The starting design is a 92-residue minibinder that lays a β-sheet against ubiquitin-related modifier 1 from Nematocida.

Target sequence: MKVIFRGGLEDNVNSETLLVDIDELKNNLEKFEPCEIVVKDLIYYIERNHLKRDYKHFSTNGELEGGILCIINEVDWDILNEQNTVLNNNDTIHFITTLHGG

Starting binder sequence: NVKVTVYEDKDGNIILDLKAPPDWKVSVDTQLYSKGKPFASRKLTSDDGKIVAIVKKELIKDKKKAYINFFISAVNKKGNKLKLLKIVDLNQ

A model of the two together, with the target as the first chain:
């Protein structure tokens, strides 16, 4: 899956664009049984592996900080299942802050 | 059905054309970024399901590392909702 950071989050991450394989994500999180991967799992994976050491304003314990949007295949997660939305390797995910602070 | 089309016109303007049935209330919040920092925004709303959002070439032609975020919201009287983001990278 492709993960992209925008709206100023570019400064909080080691790379503005990530390529994340679901099987690698499962191994990193030690999810060994057949299971669905949800956005919260991706947030934990990013939090553990891809944020700068001095990062602020992305996530705490797999919860996004206020004012951050998650867009899945151009659709705001607010009308999906939010952090429980199921992800696939062909998905494109954007994490974005907005001008208006949410 | 809600249809969103994003294109560049012959004058270099970036156009978002939103078409939904007349019973939809719709909005397009357009936010412009350069080098990861916002520099302009405009929100349009419509009660008849139609919006044409225009980003004039003059606003973007000299901007470095620029992109446009089009935040699209739509709701009808039955409570059906749509929330989309269209991003246009300008590669400057």
């Amino acid at each position: 899956m492709k993960v992209i950071f925008r709206g100023g989050l570019e400064d909080n991450v080691n790379s503005e664009t990530l390529l994340v394989d679901i099987d690698e994500l499962k191994n990193n999180l030690e999810k060994f049984e057949p299971c669905e991967i949800v956005v919260k799992d991706l947030i934990y994976y990013i939090e553990r592996n891809h944020l700068k050491r001095d990062y602020k304003h992305f996530s705490t314990n797999g919860e996004l900080e206020g004012g951050i949007l998650c867009i899945i295949n151009e659709v705001d997660w607010d009308i999906l299942n939010e952090q429980n939305t199921v992800l696939n390797n062909n998905d494109t995910i954007h994490f974005i802050t907005t001008l208006h602070g949410g | 059905n809600v249809k969103v089309t994003v294109y560049e016109d012959k004058d270099g303007n970036i156009i978002l054309d939103l078409k939904a049935p007349p019973d939809w209330k719709v909005s397009v919040d357009t936010q412009l970024y350069s080098k990861g920092k916002p520099f302009a925004s405009r929100k349009l709303t419509s009660d008849d399901g139609k919006i044409v959002a225009i980003v004039k070439k003059e606003l973007i032609k000299d901007k470095k590392k620029a992109y446009i975020n089009f935040f699209i919201s739509a709701v009808n009287k039955k409570g059906n909702k749509l929330k989309l983001l269209k991003i246009v990278d300008l590669n400057q």

The binder's seventh strand runs along an acidic target loop, where binder K83 and L85 form backbone hydrogen bonds with target D76 and E74, respectively. Binder F71 and L85 cover nonpolar residues on the target's strands, Y67 and D89 meet target R6, and Q31 and P38 rest against target L99. All structures and binding outcomes here come from computation, not from experiment.

Binder D48 sits in a loop and makes no lasting contact with the target. What does D48N do?

The variant ranks about level with the starting design, which remains the parent sequence. N48 also stays clear of the target, so the lost charge probably matters little there.

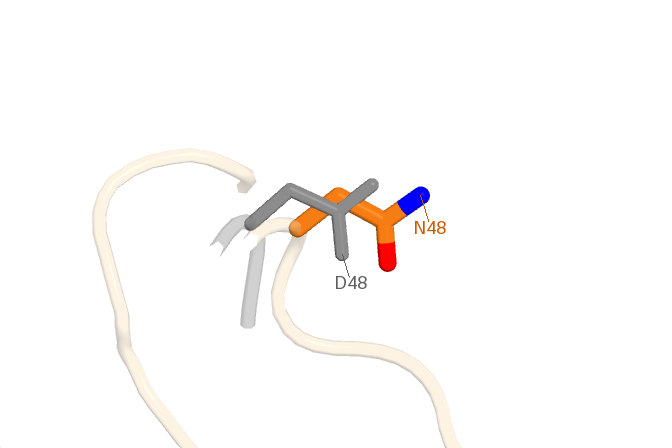
D48N, with the old side chain in gray and the new in orange; target residues, blue in close-ups, are too distant to appear. Dashes in these pictures mark polar contacts in a single prediction; only those that persist from model to model count as bonds in the text.

Binder L85, in strand 7, nestles against target I71 and I96 while its backbone bonds to target E74. How does L85W fare?

It ranks far lower and is dropped. The binder can no longer be placed reliably on the target. A likely reason is that the bulky indole cannot fit where backbone pairing holds the chains close together.

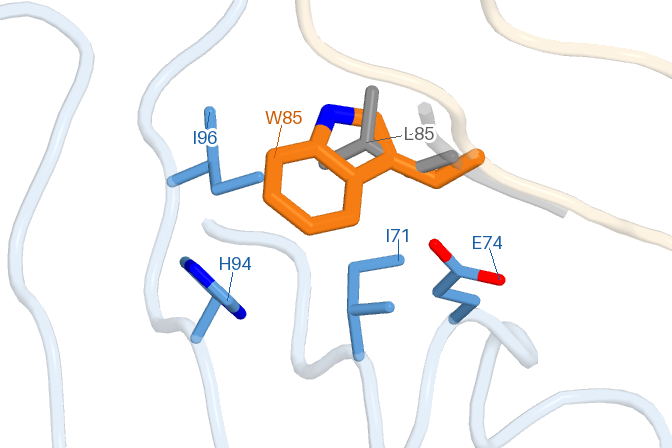
L85W beside target I71, E74, H94 and I96.

Binder K83 lies against target D76, D78 and I79 and forms salt bridges with both aspartates. What follows from K83H?

Predicted binding is about the same, and the parent sequence keeps lysine. H83 retains those neighbors and the backbone bond, and hydrogen-bonds to target D78. That polar contact may make up for the missing salt bridges.

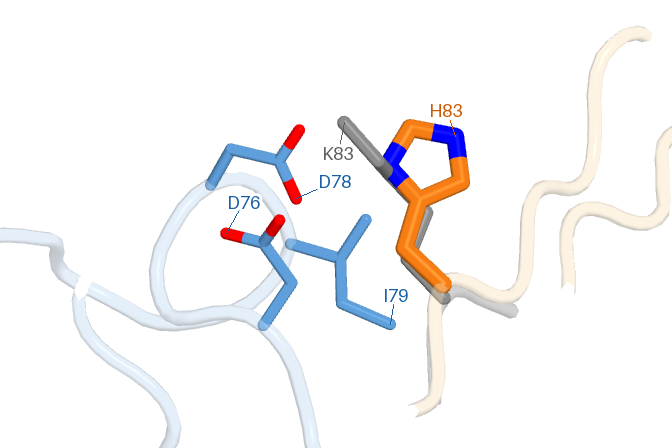
K83H beside target D76, D78 and I79.

In strand 6, binder Y67 leans on target R6 and hydrogen-bonds to target E10 and the G7 backbone. Where does Y67L rank?

It ranks lower, and tyrosine stays. No dependable binding arrangement emerges. Leucine is shorter and has neither ring nor hydroxyl, so it probably cannot replace tyrosine's mix of flat packing and hydrogen bonding.

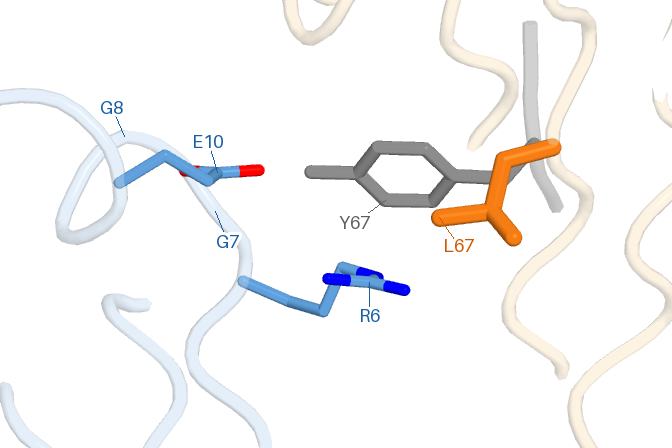
Y67L near target R6, G7, G8 and E10.

Binder Q31, in strand 3, touches target L99 and H100, while binder L85 covers target I71 and I96. What happens with Q31P and L85R together?

The variant is predicted to bind far worse and is discarded. Its position on the target is uncertain. Proline may disrupt the strand, and arginine puts a long, charged side chain on a nonpolar patch, but either change could be responsible.

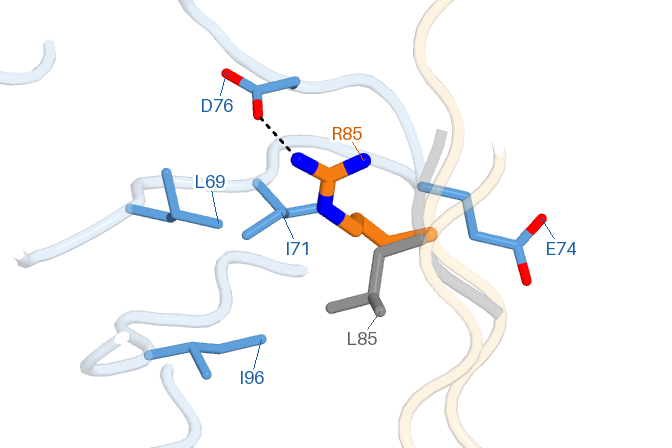
L85R among target L69, I71, E74, D76 and I96.

Binder D29, in strand 3, only grazes target H100, and binder K86, in strand 7, forms a salt bridge with target E74. How does D29T with K86N compare?

This pair ranks far lower, leaving the parent sequence in place. The modelled complex is too uncertain to give contacts. Losing the salt bridge is a plausible cause, although an effect of D29T cannot be excluded.

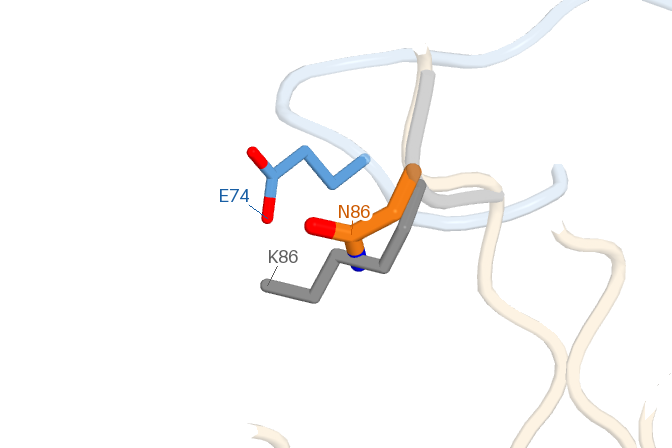
K86N beside target E74.

Binder K83 pairs its charge with target D76 and D78, next to target I79. What is the effect of K83E?

Predicted binding is far worse, so lysine remains. The variant finds no well-defined placement, probably because the aspartates repel glutamate. Since histidine is tolerated, avoiding negative charge seems to matter more here than keeping a full positive one.

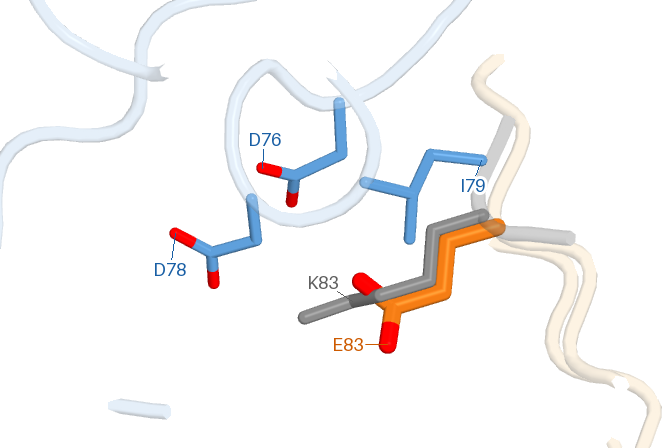
K83E with target D76, D78 and I79.

Binder Y67 reaches target R6, G7 and E10. How does the design respond to Y67R?

It ranks lower, and the change is set aside. No trustworthy contacts can be assigned. Arginine could in principle pair with target E10, but it would also approach the positive R6. Together with the leucine result, this suggests the site prefers tyrosine's ring and hydroxyl.

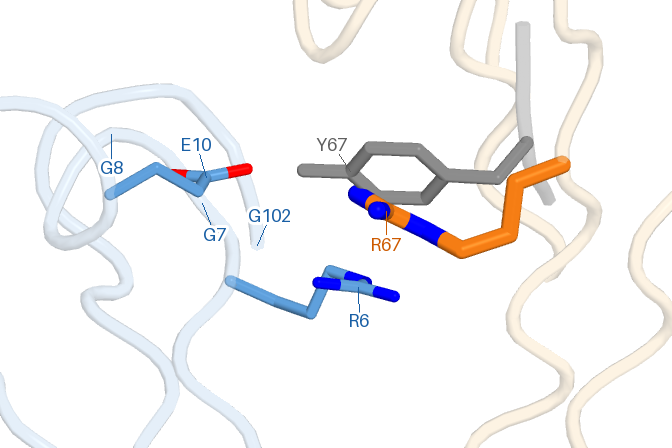
Y67R near target R6, G7, G8, E10 and G102.

Binder I87, in strand 7, rests against target H94. What comes of I87S?

The variant ranks higher and becomes the parent sequence. S87 has no persistent target contact itself, but binder L85 now reaches target H94, and binder F71 reaches target I96. Removing a branched side chain may let its neighbors settle closer to the target.

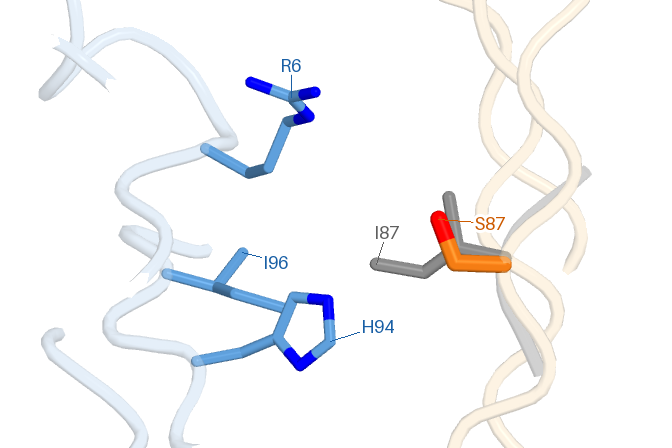
I87S near target R6, H94 and I96.

Binder K19 lies in strand 2, with no regular partner on the target. Does K19N alter the ranking?

The rank is essentially unchanged, and the change is not kept. N19 has no partner either, which fits a position outside the interface.

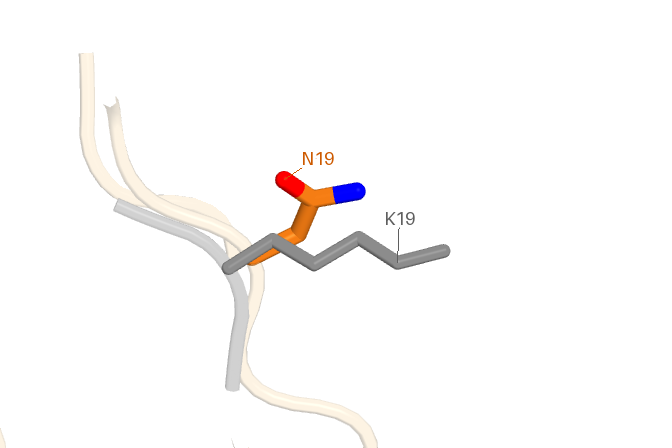
K19N, with no target residue near enough to draw.

In strand 7, binder L84 touches target V75, and binder K86 pairs with target E74. What do L84H and K86W do together?

They are predicted to make the design bind far worse, and neither is retained. The binding geometry becomes unclear. Histidine is a more polar partner for valine, and tryptophan cannot form the salt bridge. Both variants that replace K86 rank far lower, which points to that lysine, but neither tests it alone.

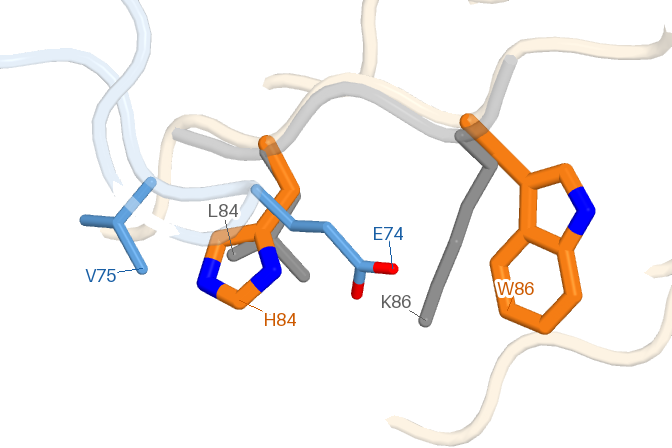
L84H and K86W beside target E74 and V75.

Binder K37, in strand 4, brushes target D11, while binder L85 now contacts target I71, H94 and I96. Where does K37Y with L85V land?

It ranks about even with the parent sequence, which stands. Y37 makes no sustained contact. V85 keeps target I71 and the backbone bond to E74, but loses H94 and I96. A smaller nonpolar residue appears acceptable at 85, though the changes could offset each other.

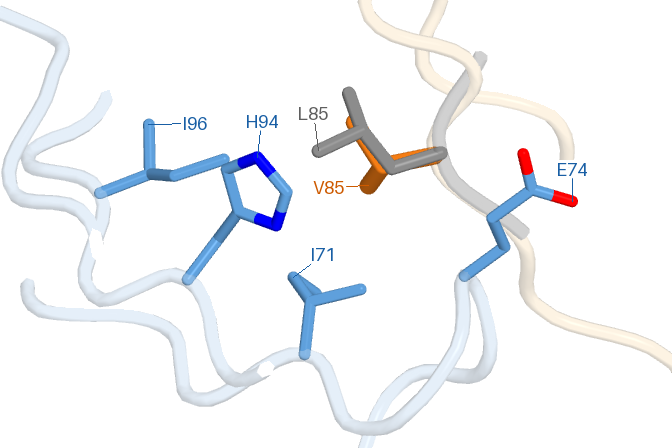
L85V beside target I71, E74, H94 and I96.

Binder G36, in a loop, lightly touches target G7, G8 and E10. How does G36S turn out?

It is predicted to bind better and is carried forward. S36 sits against target E10 and hydrogen-bonds to D11, both in a helix. Its small hydroxyl-bearing side chain probably gives this acidic spot a partner that glycine cannot supply.

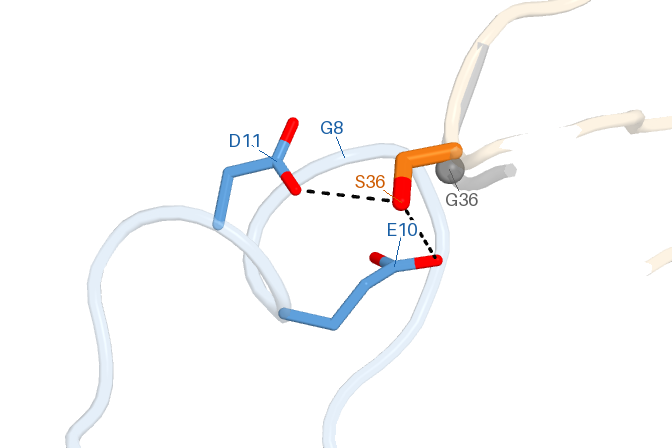
G36S near target G8, E10 and D11.

Binder A40, in strand 4, has no stable target contact, and binder N69, in strand 6, skims target R6 and I96. What results from A40E plus N69L?

The variant ranks higher, and both changes enter the parent sequence. E40 stays off the target, while binder L69 fits against target R6 and I96. Leucine suits both isoleucine and the hydrocarbon stem of arginine, so this packing may explain the gain, but neither change is tested separately.

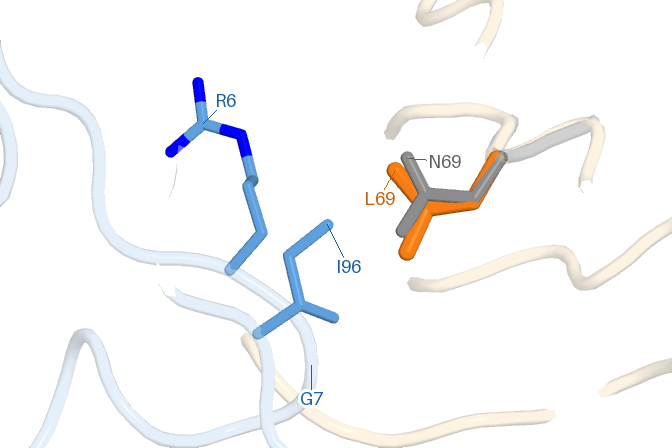
Binder N69L near target R6, G7 and I96.

Binder F71, in strand 6, covers target L69 and I96. What does F71M do to predicted binding?

It leaves it about the same, and phenylalanine stays. M71 only grazes target L69 and no longer reaches I96. The contacts do not explain why this loss costs so little.

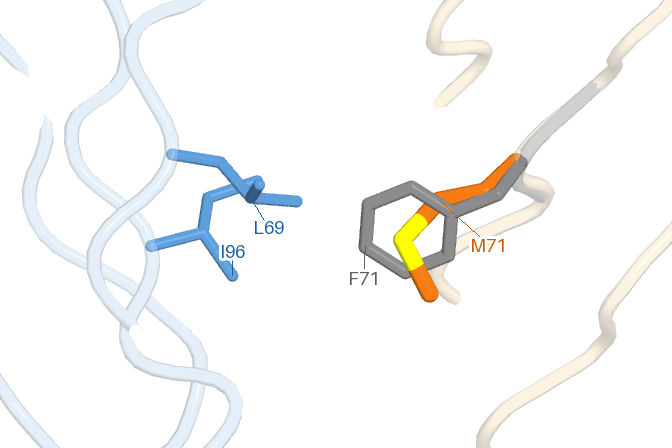
F71M beside target L69 and I96.

Binder Y33, in strand 3, lies against target G7 and L99. How does Y33H compare?

The two rank alike, so the parent sequence keeps tyrosine. H33 holds on to target G7 but loses L99. A smaller ring seems sufficient, perhaps because other binder residues also cover L99.

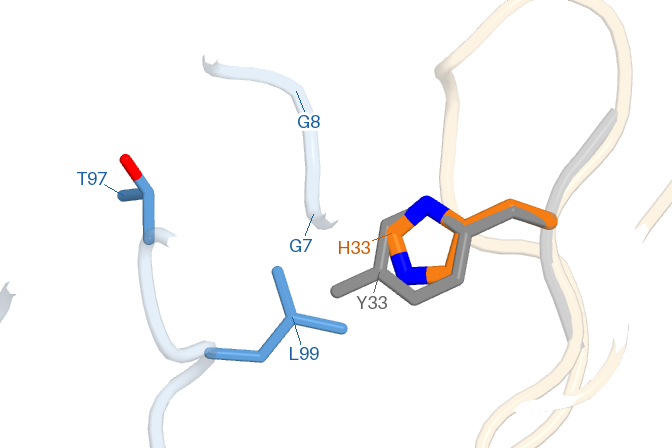
Y33H near target G7, G8, T97 and L99.

Binder D17, in strand 2, does not consistently touch the target. What about D17E?

The ranking hardly moves, and aspartate is retained. E17 keeps the charge and gains no contact, so the interface is probably undisturbed.

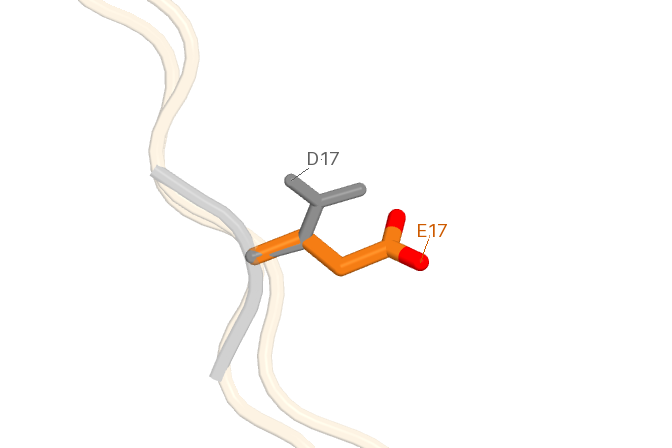
D17E, with no target residue close enough to show.

Binder L85 meets target I71, H94 and I96 and pairs its backbone with target E74. How does L85A fare?

It is predicted to bind about as well as the parent sequence, which keeps leucine. A85 still touches target I71 and keeps the backbone bond, while losing H94 and I96. Alongside the valine, tryptophan and arginine variants, this suggests that leaving room for backbone pairing matters more than filling the patch.

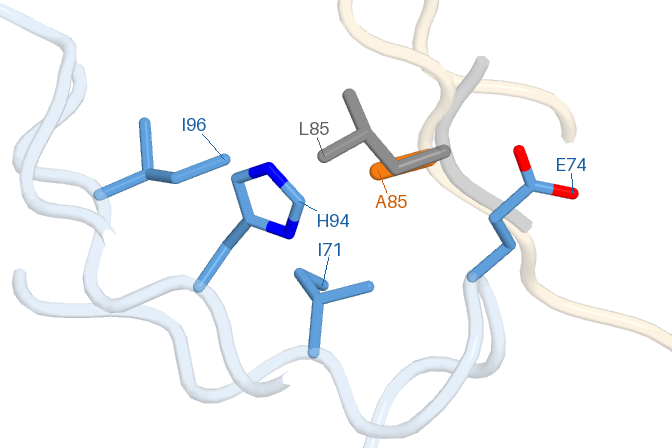
L85A beside target I71, E74, H94 and I96.

The best design carries G36S, A40E, N69L and I87S. It ranks far higher than the starting design, and its interface is modelled with confidence.

Final binder sequence: NVKVTVYEDKDGNIILDLKAPPDWKVSVDTQLYSKSKPFESRKLTSDDGKIVAIVKKELIKDKKKAYILFFISAVNKKGNKLKLLKSVDLNQ

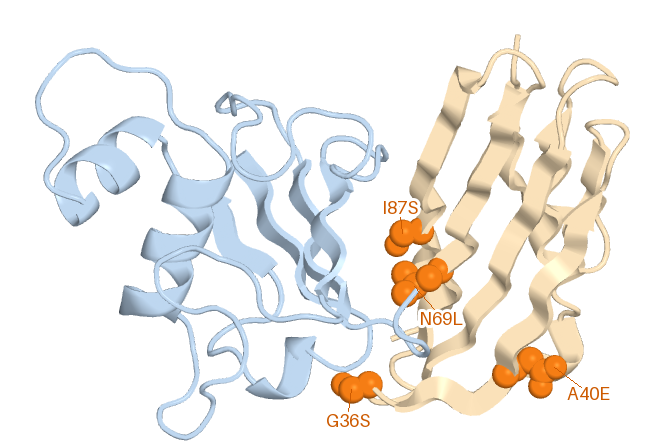
The final complex, with the target in pale blue, the binder in pale orange and the side chains that differ from the start as orange spheres.

The predictions favor a binder whose strand 7 pairs with the backbone of target E74 and D76. Binder position 83 suits lysine or histidine, and glutamate there should be avoided. Position 85 suits a small or medium nonpolar residue, whereas tryptophan, and possibly arginine, is disfavored. Binder L84 and K86 are worth keeping against target V75 and E74, although that evidence comes from paired changes.

Around target R6, E10 and D11, the predictions favor tyrosine over leucine or arginine at binder position 67, and a hydrogen-bonding serine at 36. They also favor serine over isoleucine at 87, apparently to let neighboring side chains close in. Leucine at binder position 69, favored in combination with A40E, adds nonpolar contact with target R6 and I96. Binder positions 71 and 33 accept methionine and histidine, respectively, and the changes away from the interface at 17, 19 and 48 make little predicted difference.